Interviewer: A lone histidine sits among the arginines of this site on heme oxygenase from Actinomycetota. The target sequence is: MTGQTVDEPFSIVLRRATAEQHDRAESAPFVAELLGGRLGLGGLAALAGQNLFVYTALESAAERWRDDPVAGPFVIDGLERLPGLRADLERLVGPSWSATVRPLPATLAYAERIRDARSAARFVAHHYTRYLGDVSGGQVIAAAMRRQHGDRAGLAFYDFGRLYAGPLRNPAEFRRHYRALLDAAPWTAADRAAMIDESREAFGYNRMIFDELAGDLGLDAA

The starting minibinder is: MDDLFLEFLSIFGFTDPRGVLRRAKRRLGPDSFGDLAARLLSNDPEDTKRVFRDLFDIDDDFDFDDLFDAFVFYVRFNRDEIRDYVRRL

Computed backbone of the complex, before any changes:
């Protein structure tokens, strides 16, 4: 058997297949209010608090998958967000932040889904969903917060200086490398389908977290 | 408008943002970012994509799609400032 489908790189297929869910997450009312300056540092703190639980799950999973021949190449030094998140929470919430930050229902569900990823394909789907967003659209959030609040914003979560001090020197090189990993990995057809489904679910959880944050902050849905 | 464009280019990780700005001004005129942003807000997104691709000389669909999506998100975030620019023309 020859003549298998060979044309479209999986990174392009994955991006296209998840575009709608990605857009729904970015268009959440919480994001609009945060970027618009209507939530202040309290909104940034609330978001950082939920990210703590998501990235605890994600970076713990990354350590479990580090030596896997398929998933391991995706575990890239300098991507780790937890040290910056802890610094941000201390700055934004205060030294007792760990006693006051609590996960929302959608955050718990998302973290559990990440921890329960039992294949390289499903783990990489969660890794893809978060870190590619962080180096791209997440930087727009950082720019907005810096413009609104200056040095008072806790933005260490958005700082990829450690990553770019390594062999991948800037966001474009990182994105190119990541795409090459997705395209070169030996995904079966079942792996590809699972990655698309899992990435769609992950964007869905991101949207639900934003919606629950809006509810907790009393944002007017009308 | 130049400051918004330089901020955007820094977000996406261009190593020479001022060089890109100079090239944009040669190709699109002195108000290049404002013109790109206004073009996006018109009803011709495919023409905006073509101009955007040509300006950055991006041949990689993955990098182009990411960059263009970031541009759209950034323009929407700065919508009031862009409207003010258009009004002053």
């Amino acid at each position: 058997m020859t003549g298998q489908t060979v044309d479209e790189p999986f990174s392009i297929v994955l991006r296209r297949a998840t575009a709608e869910q990605h857009d729904r997450a970015e268009s959440a009312p919480f994001v609009a209010e945060l970027l618009g300056g209507r939530l202040g540092l309290g909104g940034l703190a609330a978001l950082a608090g939920q990210n703590l639980f998501v990235y605890t799950a994600l970076e713990s999973a990354a350590e479990r998958w580090r030596d896997d021949p398929v998933a391991g190449p995706f575990v890239i030094d300098g991507l780790e967000r937890l040290p910056g998140l802890r610094a941000d929470l201390e700055r934004l919430v205060g030294p007792s932040w760990s006693a006051t930050v609590r996960p929302l229902p959608a955050t718990l569900a998302y973290a559990e889904r990440i921890r329960d990823a039992r294949s390289a394909a499903r783990f990489v789907a969660h890794h893809y969903t978060r870190y590619l967003g962080d180096v791209s659209g997440g930087q727009v959030i950082a720019a907005a917060m810096r413009r609104q609040h200056g040095d008072r914003a806790g933005l260490a979560f958005y700082d990829f200086g450690r990553l770019y001090a390594g062999p991948l020197r800037n966001p474009a090189e990182f994105r190119r490398h990541y795409r090459a990993l997705l395209d070169a990995a030996p995904w079966t057809a079942a792996d590809r389908a699972a990655m698309i489904d899992e990435s769609r679910e992950a964007f869905g959880y991101n949207r639900m977290i934003f919606d629950e944050l809006a509810g907790d902050l009393g944002l007017d849905a009308a | 408008m130049d400051d918004l464009f330089l901020e955007f280019l820094s977000i996406f990780g261009f190593t020479d943002p001022r060089g890109v700005l100079r090239r944009a001004k040669r190709r699109l005129g002195p108000d290049s970012f404002g013109d790109l942003a206004a073009r996006l807000l018109s009803n011709d997104p495919e023409d905006t994509k073509r101009v955007f691709r040509d300006l950055f000389d991006i041949d990689d669909d993955f990098d182009f799609d990411d960059l263009f999506d970031a541009f759209v998100f950034y323009v929407r975030f700065n919508r009031d400032e862009i409207r003010d620019y258009v009004r002053r023309l």

What kind of evidence do we have?

Designer: Every structure and outcome here is computed, with no measured affinity behind it. Edited residues are the binder's, and the partners they touch are the target's.

Interviewer: Take F12H/R76L/F77Y. F12 has a backbone hydrogen bond with R175, R76 grazes D23, and F77 rests against L35, V140, A144 and R147. Would this variant bind weaker than the start, or stronger?

Designer: Far weaker, the prediction says, with no reliable placement on the target. A hydroxyl may suit the greasy patch around L35 poorly, but no edit is isolated. The start remains the current lead.

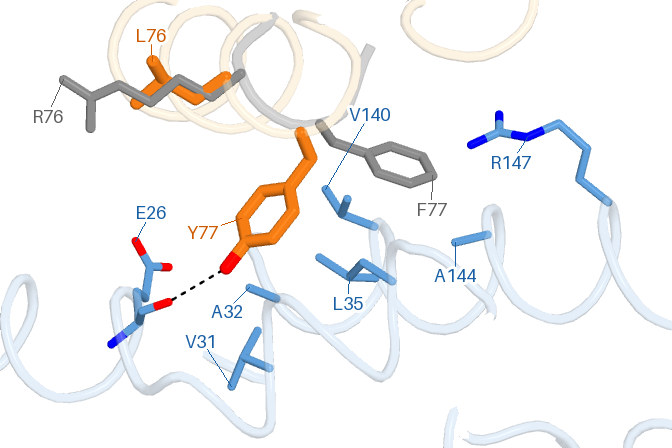
F77Y and R76L near target L35, V140 and R147, with old side chains gray, new ones orange and target residues blue. Here and below, any dashes link polar atoms that lie close in one sampled model; a bond that most other predictions lack is treated as absent in the text.

Interviewer: In E7I/D63N/F73K/N78S, E7 touches A143 and forms a salt bridge with R147, D63 skims R176, F73 contacts L35, G137 and V140, and N78 hydrogen-bonds to R147. Does it bind more tightly?

Designer: No, predicted binding is far weaker, and the pose is uncertain. Losing acids and adding lysine plausibly clashes with an arginine-rich surface.

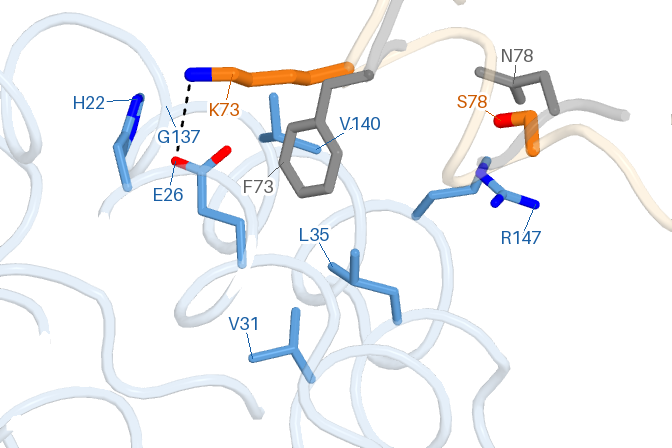
F73K and N78S with target L35, V140 and R147.

Interviewer: F62, in the binder's fifth helix, lies against S11, R15, L132 and R179. Does F62M tighten or loosen the modelled complex?

Designer: Neither, so it is set aside. Methionine trades L132 for I12, suggesting that a flexible hydrophobic chain can replace the ring.

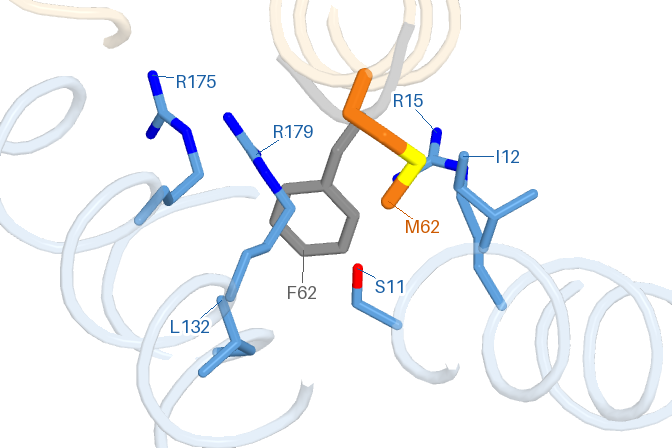
F62M among target I12, R15, L132 and R179.

Interviewer: D65 touches R15 and shares a backbone hydrogen bond with it. Would D65Q be weaker or stronger?

Designer: Roughly equal in the model, and the lead stands. Glutamine keeps the contact without the bond, which seems dispensable.

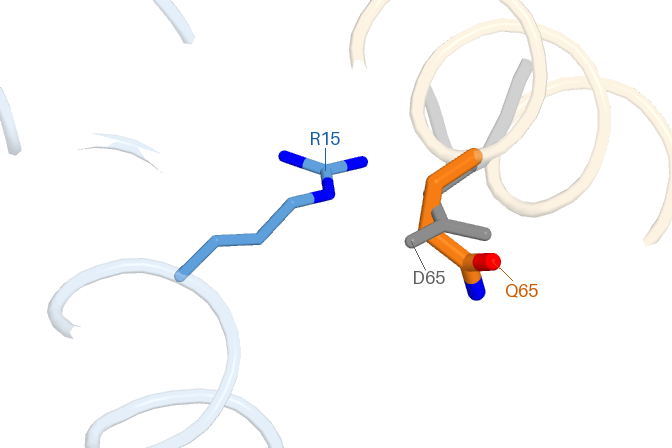
D65Q beside target R15.

Interviewer: E7Q/F73Y/F77L alters the acid facing R147 and both rings over L35 and V140. Is binding tighter?

Designer: No, it is predicted to be far weaker, and no dependable pose emerges. Lost charge or a poorer hydrophobic fit could be responsible.

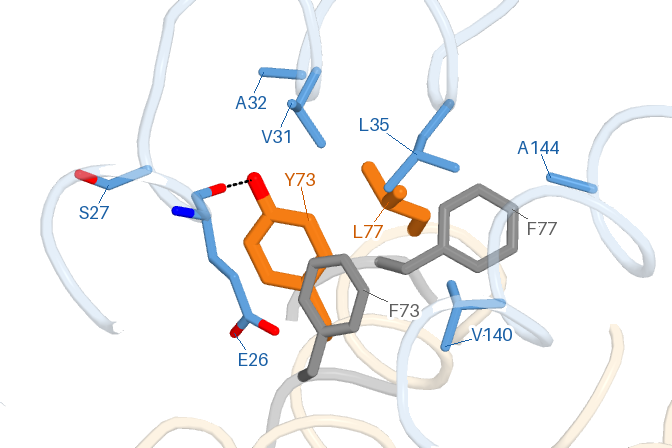
F73Y and F77L near target E26, L35 and V140.

Interviewer: With F12W/P30S/D63E, F12 has its backbone bond with R175, loop residue P30 has no lasting partner, and D63 brushes R176. Tighter or looser?

Designer: The modelled complex tightens, making this the current lead. W12 keeps the bond and also leans on R175, while S30 stays free and E63 grazes R179. A broad indole suits arginine's flat surface, though the credit may be shared.

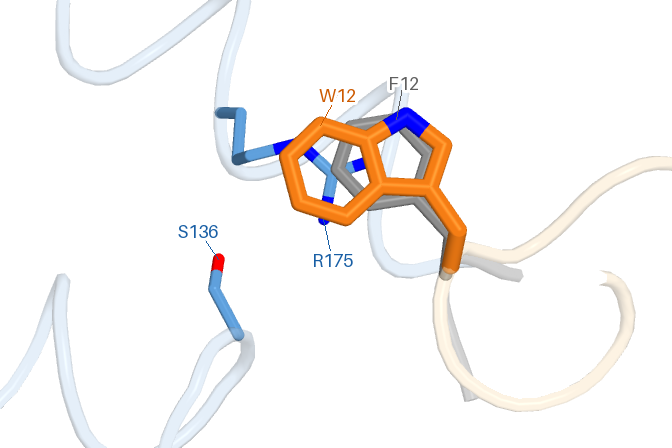
F12W with target S136 and R175.

Interviewer: F62 now touches I12, R15 and R179. Would F62Y be weaker or stronger?

Designer: Stronger, by prediction, and it is carried forward. Tyrosine keeps those partners and adds S11. A ring with a polar tip probably suits this partly polar spot.

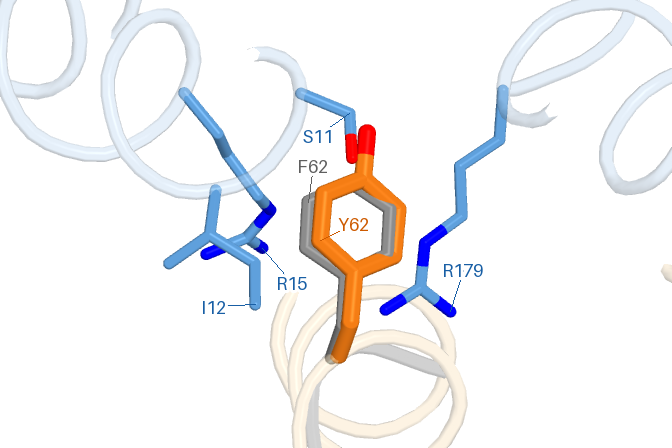
F62Y among target S11, I12, R15 and R179.

Interviewer: Consider E7S/Y62W/D66V/F77S. E7 pairs with R147 and D66 with R15, Y62 has the contacts just described, and F77 covers the L35 and V140 patch. Does it bind more tightly?

Designer: No, computed binding is weaker. W62 hydrogen-bonds to the backbone of S11 and V66 touches R15 and R175, but the salt bridges at 7 and 66 vanish, and S77 retains only L35. Those losses likely outweigh the gains.

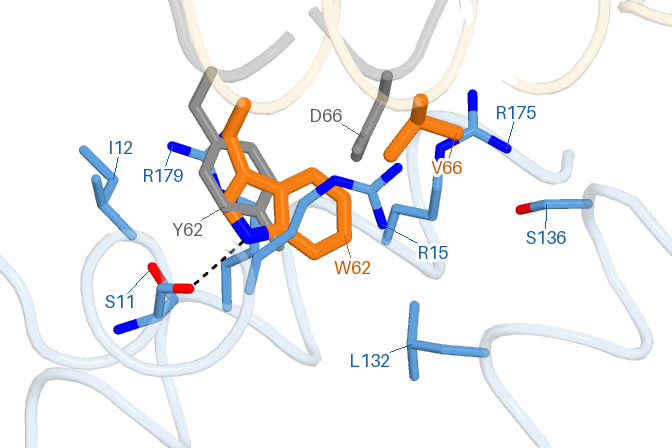
Y62W and D66V near target S11, R15 and R175.

Interviewer: D65 still has its backbone bond with R15. Does D65F tighten or loosen things?

Designer: It loosens the modelled complex. The ring lies against R15, while the binder's W12 loses S136. Glutamine gave up the same bond harmlessly, so hydrophobic bulk is the likelier problem.

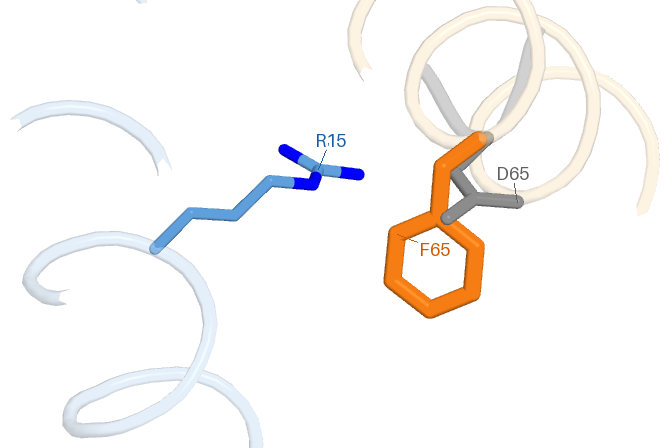
D65F beside target R15.

Interviewer: In A70F/F77M, A70 has no regular partner, and F77 spans L35, V140, A144 and R147. Weaker or stronger?

Designer: Stronger in the prediction, and it becomes the current lead. F70 reaches S136 and V140, M77 keeps L35 and V140, and the binder's I11 gains V140. Better coverage of that valine may explain the pair's effect.

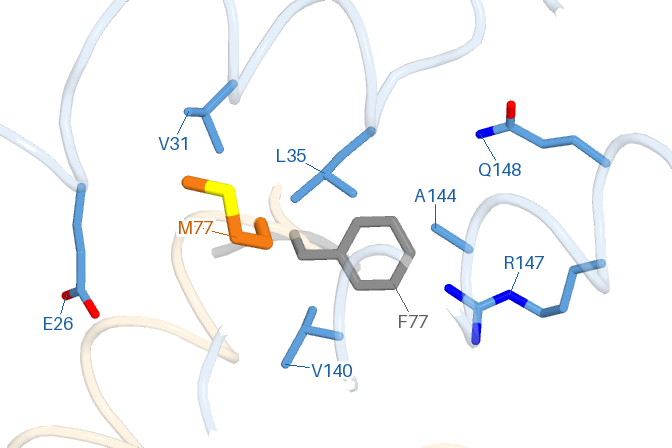
F77M near target L35, V140 and R147.

Interviewer: For D44E/D60N/F73S, loop residue D44 is unengaged, D60 bridges to R179, and F73 touches E26, G137 and V140. Is binding tighter?

Designer: Yes, it is predicted to be, and these edits stay. E44 and N60 have no stable partners, but S73 hydrogen-bonds to E26. The binder's M77 gains E26 and G137, and its Y62 swaps R15 for P9. With F70 covering V140, a small polar residue may fit better at 73.

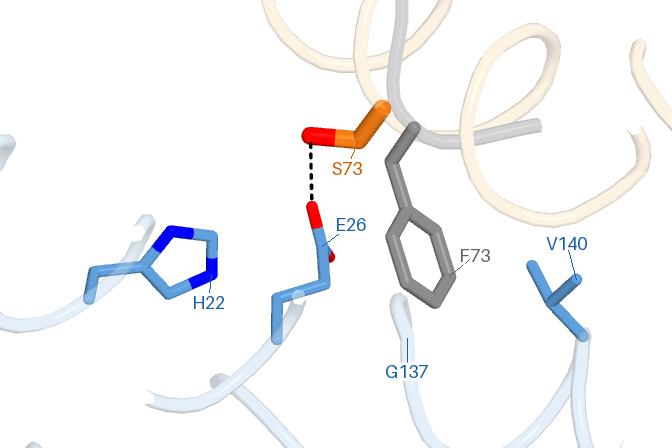
F73S near target H22, E26 and V140.

Interviewer: In E7D/D69Y/N78P, E7 meets A143 and R147, D69 pairs with R15, and N78 hydrogen-bonds to R147. Tighter or looser?

Designer: Looser, as modelled. D7 keeps its salt bridge, Y69 gains A19 and a hydrogen bond to the target's histidine, H22, and P78 sits by S27, V31 and A32. However, Y69 cannot form the R15 salt bridge, and the binder's F70 leaves V140. Proline may distort the helix.

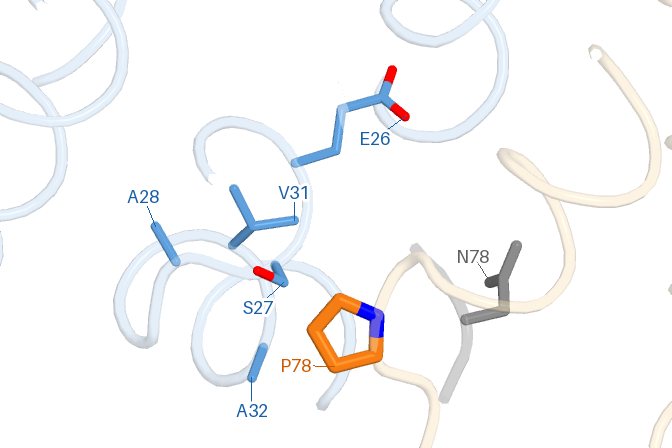
N78P near target S27, V31 and A32, with the old binder laid onto the new pose.

Interviewer: What about E7D/Y74G/E81Q? E7 and E81 both pair with R147, and Y74 touches V140. Weaker or stronger?

Designer: Probably neither, says the model, so the lead holds. D7 retains R147, while G74 and Q81 lose their partners. New contacts, including the binder's F8 on V140, may compensate.

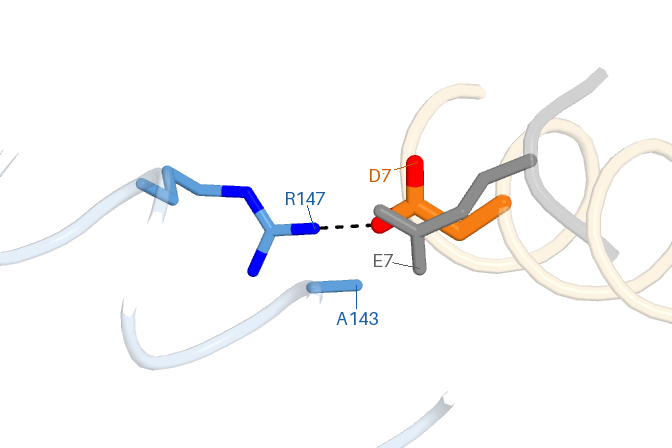
E7D beside target A143 and R147.

Interviewer: In L4F/E7G/Y62R/F70L, L4 skims R147, E7 pairs with it, Y62 rests on P9 and I12, and F70 covers S136 and V140. Does it bind more tightly?

Designer: No, predicted binding is far weaker. R62 bonds to S11 and pairs with D183, but F4 and G7 are unengaged and L70 misses V140. Losing hold of R147 and V140 together is a plausible cause.

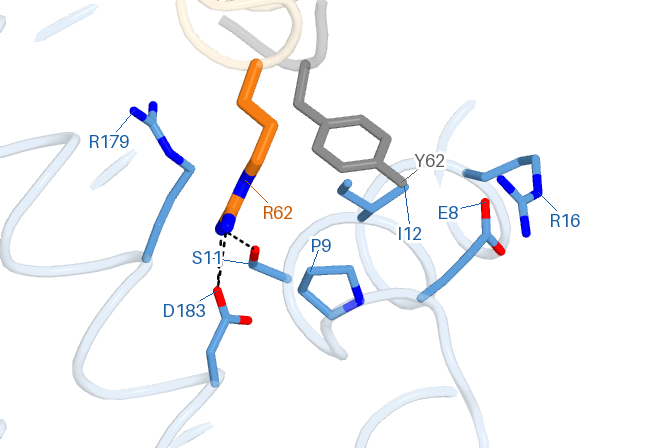
Y62R near target S11, I12 and D183.

Interviewer: Now E7Q/Y62M/M77H/N78E. E7 and N78 engage R147, Y62 lies on P9 and I12, and M77 touches E26, L35, G137 and V140. Tighter or looser?

Designer: Much looser in the computed complex. M62 keeps its partners and E78 pairs with R147, but Q7 holds only A143, and H77 loses G137 and V140. The binder's D80 and E81 also lose salt bridges. Polar histidine probably replaces methionine poorly.

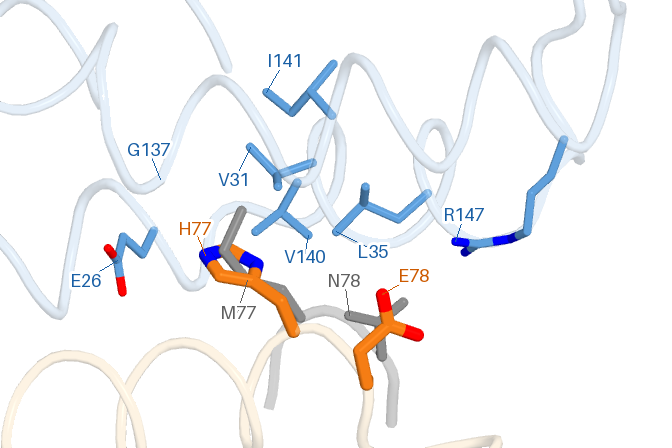
M77H and N78E near target L35, V140 and R147.

Interviewer: M77L/D80L/E81N changes that same methionine, along with D80, paired with R38, and E81, paired with R147. Weaker or stronger?

Designer: Weaker, by prediction. L77 misses G137, L80 only brushes R38, and N81 is unengaged. The E81 bridge was lost earlier without net harm, so I suspect the other edits more.

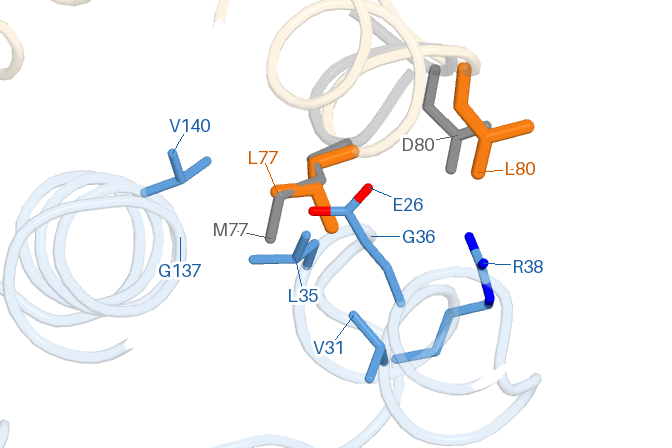
M77L and D80L near target L35, R38 and G137.

Interviewer: In A38V/P45L/D66E/E81L, A38 and P45 have no lasting partners, D66 pairs with R15 and R179, and E81 with R147. Is binding tighter?

Designer: Yes, the model expects so, and this becomes the current lead. V38 and L45 remain unengaged. E66 touches R15 but pairs only with R179, and L81 lies against R147. Leucine may suit the arginine's hydrocarbon stem, but the contacts don't clearly explain the gain.

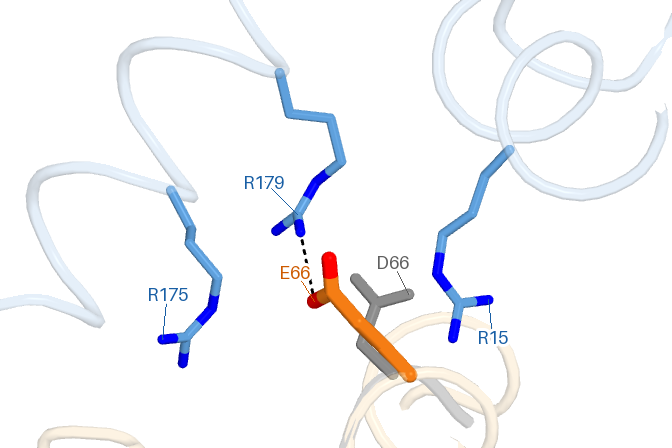
D66E among target R15, R175 and R179.

Interviewer: Take E7I/Y62Q/D65E/E66D. E7 meets A143 and R147, Y62 covers P9 and I12, D65 grazes R15 and R16, and E66 engages R15 and R179. Tighter or looser?

Designer: Far looser, as modelled. Q62 bonds to S11, E65 skims R15, and D66 regains its R15 bridge. But I7 merely brushes A143, and the binder's N78 loses its bond to R147. Releasing that arginine probably contributes.

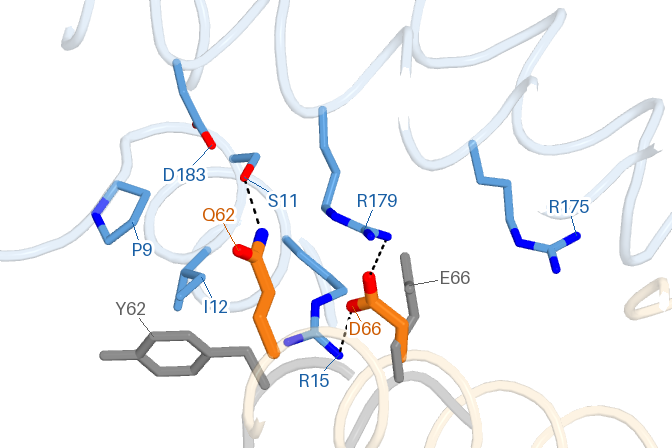
Y62Q and E66D near target S11, R15 and R179.

Interviewer: Which design comes out best overall?

Designer: The lead that gained A38V/P45L/D66E/E81L. It also carries F12W/P30S/D63E, F62Y, A70F/F77M and D44E/D60N/F73S. It has a confidently modelled interface and is predicted to bind far better than the start.

Its sequence is: MDDLFLEFLSIWGFTDPRGVLRRAKRRLGSDSFGDLAVRLLSNELEDTKRVFRDLFDIDNDYEFDELFDFFVSYVRMNRDLIRDYVRRL

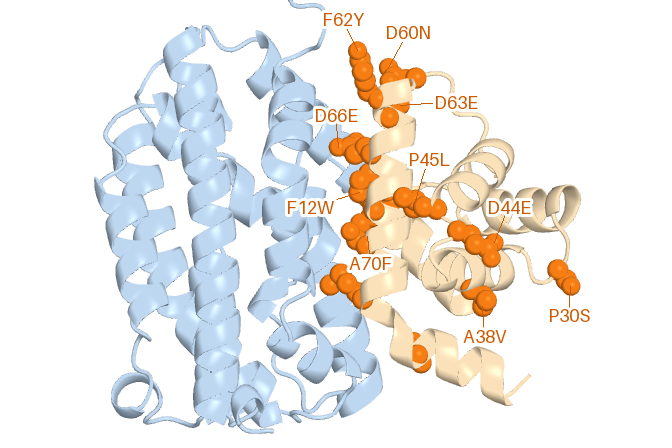
The final complex, with the target pale blue, the binder pale orange and side chains that differ from the start as orange spheres.

Interviewer: What does this target want from a binder?

Designer: The predictions favor hydrophobic cover over the target's V140 and L35, centred on the binder's F70 and M77, with I11 and Y74 alongside. They favor tryptophan at 12 against R175, tyrosine at 62 against P9 and I12 and, with F70 present, serine at 73 facing E26. Around these, binder acids meet target arginines: E7 with R147, E63 and E66 with R179, D69 with R15, and D80 with R38. N78 and L81 add further hold on R147.

The predictions discourage a bulky hydrophobic ring at 65, polar residues at 77, proline at 78 and removing the acid at 7. Of those, only the ring at 65 appears as a single edit, so the rest are inferences from combinations.